User: The target is YheE from Bacillales.

Target sequence: MLMHFQFKPLFENKNIPGWNFSFYHKKQRYTGVYHQTGKIEWTTNTPEQEDLEALTSQVHELMLFHVYE

Starting minibinder sequence: PSKKERKIEAIIKRKKRVLALLISIVINNFADALQNPEFAGGLSPEQLLQKAIREIKEHIDRAPDQLERQVLRVLEEEDNN

The predicted pose of the binder on its target:
């Protein structure tokens, strides 16, 4: 379960989709970019394989909730 | 069940899952802030608790309107059938 999820627009123009996000998991900070297509690009660290699917799914749901709902 | 009913059931099921995720994150953030001052934002333990309670209430209070908008979109999407 991720903690301290934050996001901000990638571009100053809020009409242009794309978001920087950050969170903590097991005391490690992860950052990335959530694209309009739903693709996630990890920028600082890539989560370990065992956690990758769960963390990717949680980021997807949170971005859908905050941006599209 | 009709096609529209199945879509609405899927929306409801997802909404329940996402709400549980949001509340779980609020609780985990509260617990972490109690142990790690850098995440407390200068708030006392009592203030952190009240913040967590308020955030949970906000998620619950927003859920009906969000559900209504999603359901209405499905009903309007298939109007051309």
């Amino acid at each position: 379960m991720l903690m301290h999820f934050q996001f901000k627009p990638l571009f100053e123009n809020k009409n242009i989709p794309g978001w920087n996000f950050s969170f903590y998991h097991k005391k490690q900070r992860y950052t990335g970019v959530y694209h309009q297509t739903g693709k996630i690009e990890w920028t600082t660290n890539t989560p370990e394989q065992e956690d990758l699917e769960a963390l990717t799914s949680q980021v997807h749901e949170l971005m859908l909730f905050h941006v599209y709902e | 069940p009709s096609k529209k009913e199945r879509k609405i059931e899927a929306i409801i099921k997802r909404k329940k899952r996402v709400l549980a995720l949001l509340i779980s994150i609020v609780i985990n953030n509260f617990a972490d802030a109690l142990q790690n001052p850098e995440f407390a934002g200068g708030l006392s333990p009592e203030q952190l608790l009240q913040k967590a309670i308020r955030e949970i209430k906000e998620h619950i209070d927003r859920a009906p309107d969000q559900l209504e908008r999603q359901v209405l979109r499905v009903l309007e999407e298939e109007d051309n059938n």

Expert: All structures and outcomes discussed here are computed predictions, and none reflects a measured affinity.

User: What does L21K do in the binder's first helix?

Expert: It is predicted to impair binding severely. The binder's L21 rests against target M1, Q58 and L62, whereas the lysine version cannot be placed reliably on the target. A charged side chain is probably costly to bury in this largely nonpolar patch. The starting sequence remains the working design.

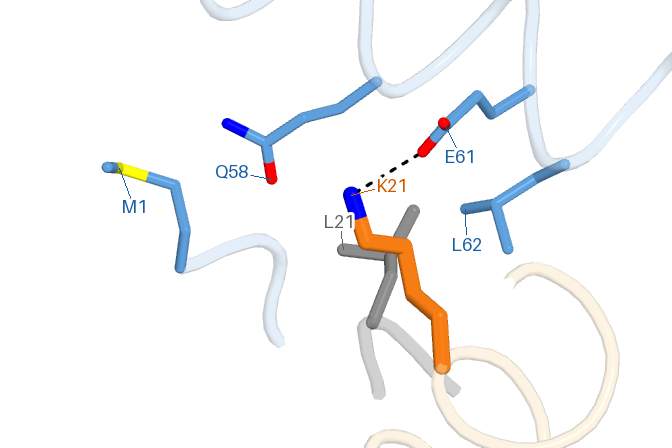
L21K is shown with the old side chain in gray, the new one in orange, and target M1, Q58, E61 and L62 in blue. The close-ups each come from a single predicted structure, whose polar contacts are dashed; the text counts only contacts that most of the models share.

User: What about V18Y+N29I, in the same helix?

Expert: Predicted affinity falls sharply, and the pair is dropped. Binder V18 touches target F65, while binder N29 lies against target H4 and hydrogen-bonds to its backbone. Tyrosine adds bulk, and an isoleucine side chain cannot make that bond. Either could matter, but there is no dependable model of the new complex to inspect.

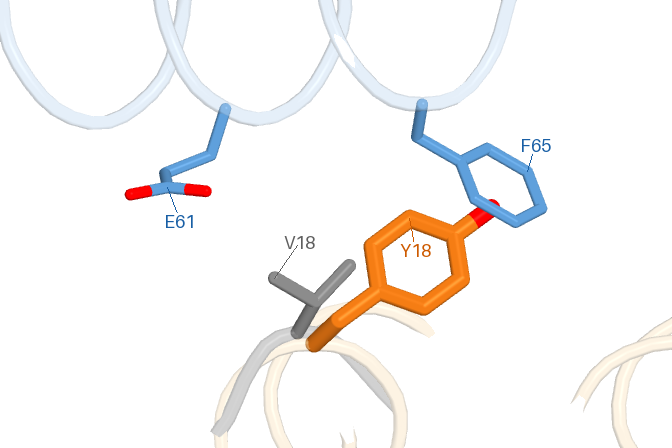
V18Y is overlaid on the earlier design's pose, beside target E61 and F65.

User: How does N29D+E68K fare?

Expert: It is expected to enhance affinity and becomes the working design. Binder D29 keeps the asparagine's contact and backbone hydrogen bond with target H4. Position 68, in the second helix, has no lasting target contact before or after, and binder V18 loses touch with target F65. These contacts do not explain the gain, and neither substitution can be credited alone.

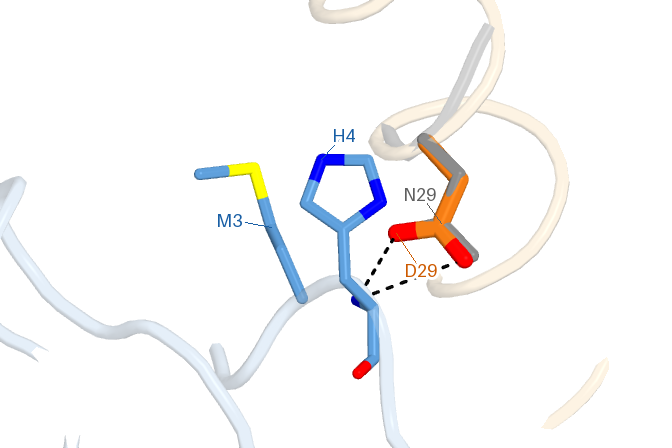
N29D appears next to target M3 and H4.

User: And I25L+F39I?

Expert: This design scores far below the working design and is discarded. Binder I25, in the first helix, nestles against target M1, L2 and L62, and binder F39, in the loop, meets target H4 and Y24. With both replaced, the binding mode becomes uncertain. The new side chains are still hydrophobic, which suggests that shape matters at one or both sites.

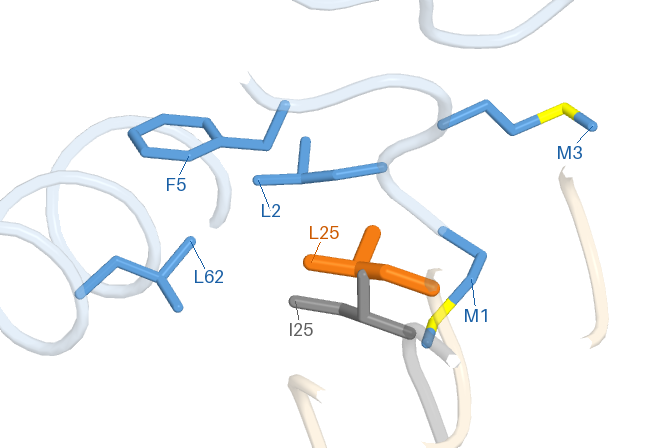
I25L is shown among target M1, L2, M3, F5 and L62.

User: What happens with V26T+P64V?

Expert: Predicted affinity rises greatly, and both substitutions join the working design. Neither position 26 in the first helix nor 64 in the second holds a target contact, before or after. Elsewhere, binder V18 and R62 gain contact with target F65, and binder L22 with target L62. Binder L21 and I25 leave target M1, and binder R14 loses its salt bridge to target E61. Removing a proline may regularize the second helix and reseat the binder, though T26 could also contribute.

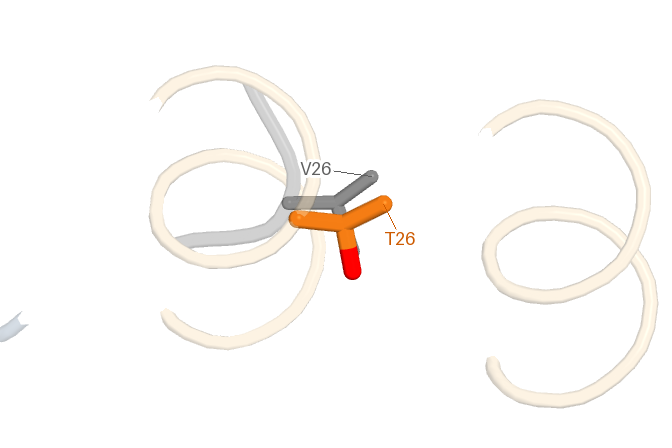
V26T is shown with no target residue near enough to draw.

User: What is the effect of R14I+K15G?

Expert: Predicted binding is greatly reduced, so neither is kept. Binder R14 and K15, in the first helix, both form salt bridges with target E69, and their replacements make no persistent contact. Binder Q66 and R69 also lose hydrogen bonds to that glutamate's backbone. Lost charge pairing is a likely cause, and glycine may loosen the helix too.

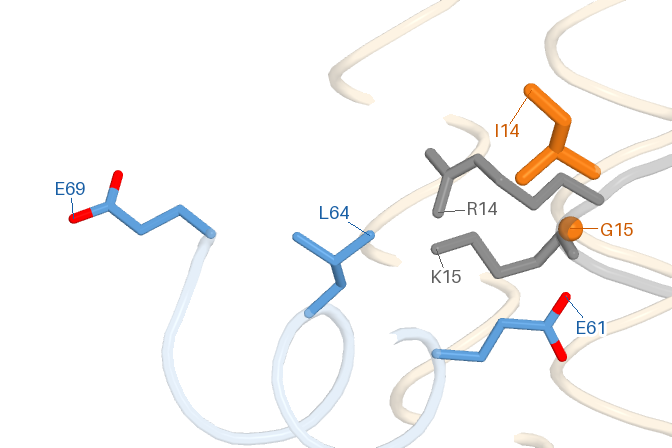
R14I+K15G is drawn with target E61, L64 and E69.

User: How about I25G+F39G?

Expert: The pair is expected to reduce affinity substantially and is set aside. Where binder I25 sits against target L2 and L62, G25 only grazes L2. Binder G39 gives up the contacts with target H4 and Y24, and binder D32 also stops packing against H4. Stripping away these side chains probably costs hydrophobic burial, though their shares cannot be separated.

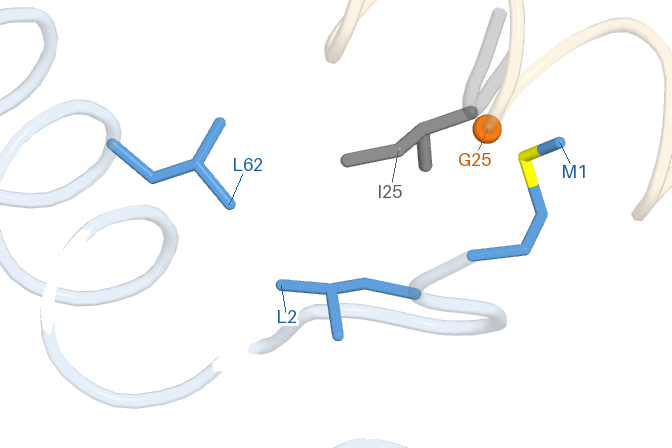
I25G is shown facing target M1, L2 and L62.

User: What does R14Y+D29Y give?

Expert: Predicted affinity drops steeply, leaving the working design as it is. Binder R14 pairs with target E69 and binder D29 bonds to the backbone of target H4, but no trustworthy arrangement emerges with the tyrosines. A neutral ring cannot replace the salt bridge, and it may be too large for the aspartate's place.

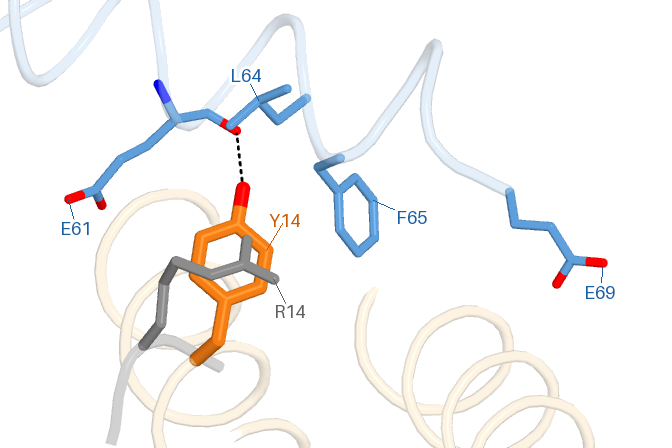
R14Y appears with target E61, L64, F65 and E69.

User: And D32N, in the first helix?

Expert: It is predicted to impair binding, so D32 stays. The binder's aspartate touches target M3 and H4 and hydrogen-bonds to H4, while asparagine keeps only the M3 contact. Since the two are nearly the same size, the carboxylate seems to be the better partner for this histidine.

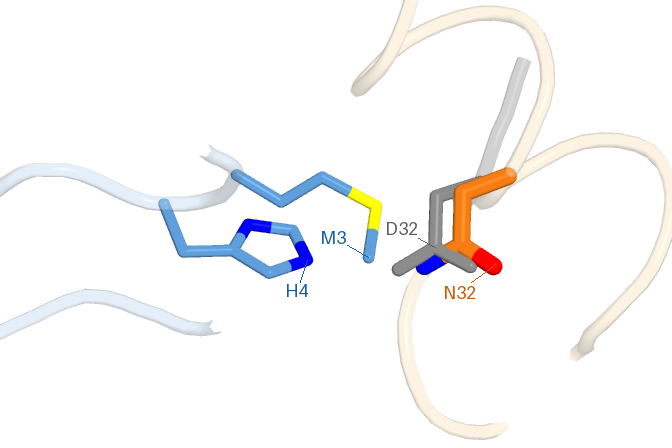
D32N is shown beside target M3 and H4.

User: How does R17K+L22M compare?

Expert: It scores far below the working design and is not retained. In the first helix, binder R17 forms a salt bridge with target E61 that the shorter lysine fails to hold. Binder M22 keeps leucine's contacts with target L62 and F65 and extends to H66. Meanwhile, target E69 loses its salt bridge to binder K15 and its backbone hydrogen bond to binder Q66. Lost reach at 17, crowding at 22, or both may be responsible.

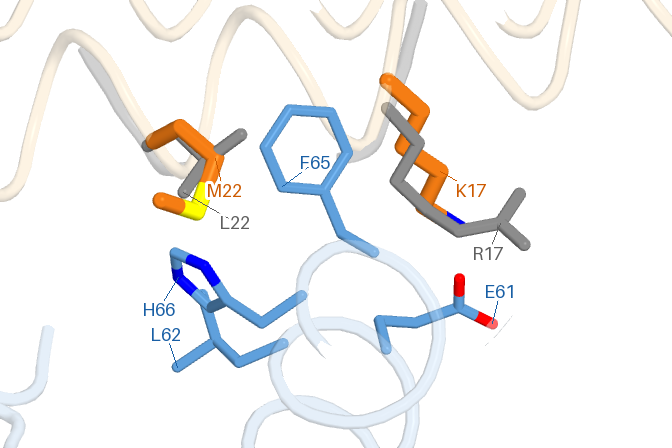
R17K+L22M is drawn with target E61, L62, F65 and H66.

User: What about Q66R, in the second helix?

Expert: Predicted binding is reduced, and the glutamine is kept. Binder Q66 lies against target F65 and E69 and hydrogen-bonds to their backbones. Arginine does the same, so the contacts leave the decline unexplained.

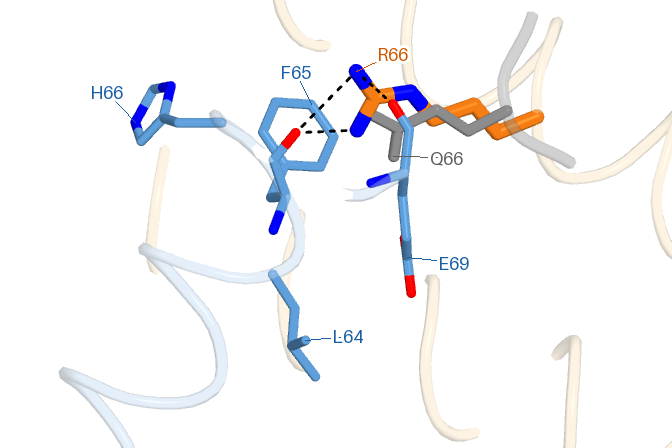
Q66R is shown near target L64, F65, H66 and E69.

User: What happens with V18H?

Expert: It is expected to reduce affinity sharply, so V18 remains. Like valine, binder H18 touches target E61 and F65, and it adds a hydrogen bond to E61. Salt bridges rearrange around it, binder L22 parts from target L62, and binder Q66 loses its bond to the backbone of target F65. The larger, polar ring probably disturbs a spot suited to a compact hydrophobic residue, consistent with the earlier design containing V18Y.

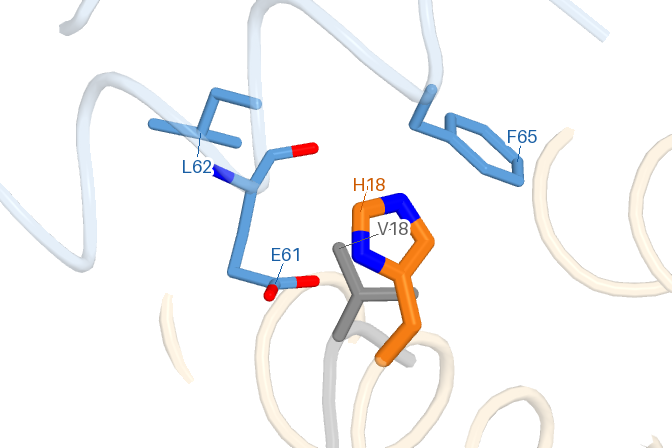
V18H appears beside target E61, L62 and F65.

User: And L22I+D29Y?

Expert: Predicted affinity falls a long way, and neither is carried forward. Binder I22 retains the contacts with target L62 and F65 and adds H66, as methionine does. Binder Y29 still touches target H4 but loses the backbone hydrogen bond. That loss is a plausible cause, although a branched side chain at 22 may also fit poorly.

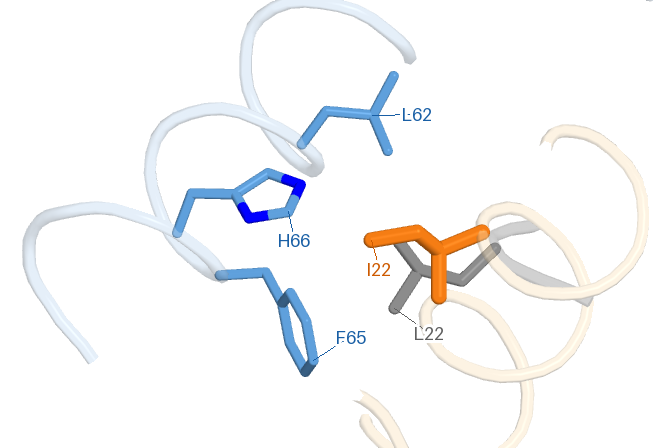
L22I is shown with target L62, F65 and H66.

User: What does N28L do?

Expert: Predicted binding is essentially unchanged, and the working design keeps N28. This first-helix residue touches target M3, and leucine reaches target M1 as well. The extra nonpolar contact with the end of the target chain apparently adds little.

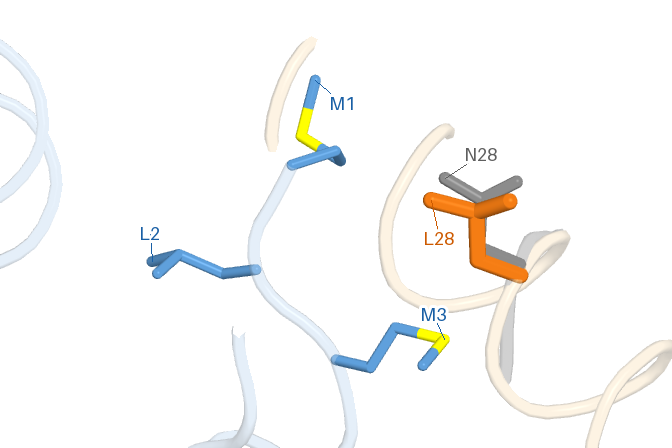
N28L is drawn alongside target M1, L2 and M3.

User: How does R14W fare?

Expert: It scores below the working design and is dropped. Binder W14 trades arginine's salt bridge with target E69 for contact with target L64. That glutamate gains a salt bridge to binder R69, but loses the one to binder K15 and its backbone bonds to binder Q66 and R69. The hydrophobic contact seems not to repay the disturbed polar network, in keeping with the other designs that replace R14.

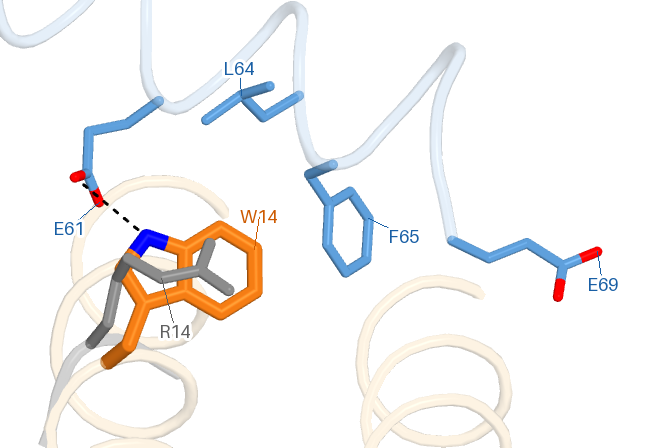
R14W is shown among target E61, L64, F65 and E69.

User: What about L22A?

Expert: It is predicted to improve binding and enters the working design. Binder A22 gives up leucine's contact with target L62 but still touches F65. Binder H59, in the second helix, now reaches target F65 too, while binder N28 leaves target M3. A smaller side chain may let the two helices settle around the phenylalanine, which also fits the poor showing of the designs with methionine or isoleucine here.

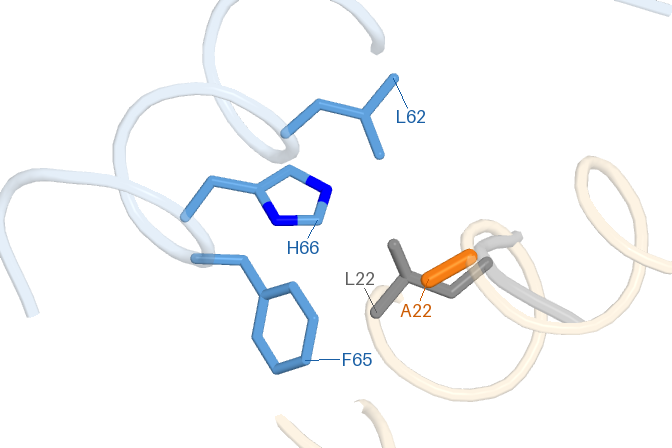
L22A appears next to target L62, F65 and H66.

User: What is the effect of K15R+F39I?

Expert: Predicted binding is much reduced, so both are left out. Binder R15 preserves the salt bridge to target E69, whereas binder I39 keeps target H4 but loses Y24. Among other shifts, binder A63 comes away from target F65. Every design replacing F39 fares badly, which points to its aromatic contact with target Y24, but each also carries another substitution.

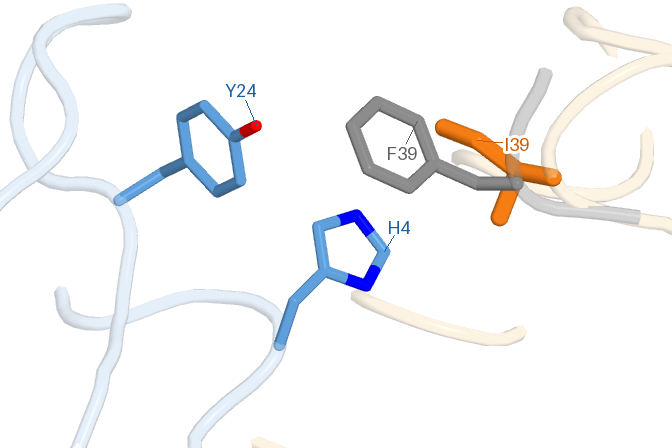
F39I is shown with target H4 and Y24.

User: And Q70L, in the second helix?

Expert: Predicted affinity stays about level, and Q70 is retained. Either side chain only brushes target E69, so the position appears peripheral. Elsewhere, binder V18 gains contact with target L62, and binder A63 loses target F65.

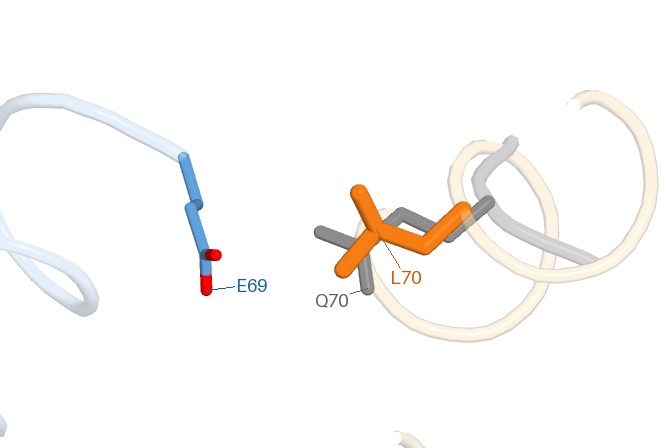
Q70L is drawn beside target E69.

User: Which design is best overall, and what does this target want from a binder?

Expert: The best carries L22A+V26T+N29D+P64V+E68K. It scores far above the start, and its interface is predicted with confidence.

Final sequence: PSKKERKIEAIIKRKKRVLALAISITINDFADALQNPEFAGGLSPEQLLQKAIREIKEHIDRAVDQLKRQVLRVLEEEDNN

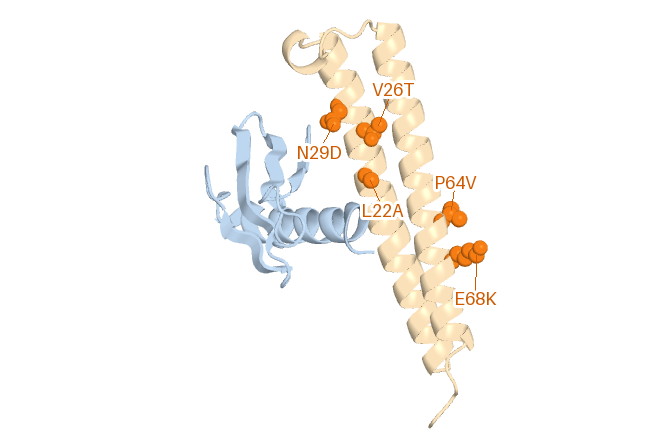
The whole final complex shows the target in pale blue and the binder in pale orange, with side chains that differ from the start as orange spheres.

The predictions favor a hydrophobic center, with binder L21 and I25 covering target L2, Q58 and L62. Target F65 appears best served by compact nonpolar side chains, binder V18 and A22, with H59, R62, A63 and Q66 closing in from the binder's second helix. The large gain accompanies V26T+P64V, so positions outside the interface deserve attention too.

Around that center, the predictions favor positive residues facing the target's glutamates: binder R17 for target E61, and binder K15, with R14 beside it, for target E69. Target H4 is best matched by binder D29 at its backbone and the carboxylate of binder D32, with an aromatic ring at binder position 39 probably helping by also reaching target Y24.

They disfavor lysine at binder position 21, a ring at 14 or 18, asparagine at 32 and arginine at 66. On the weaker evidence of paired substitutions, they also argue against bulky residues at 29 and against replacing binder R17, I25 or F39. Added contact alone does not ensure higher predicted affinity, and preserving the neighboring interactions seems to matter more.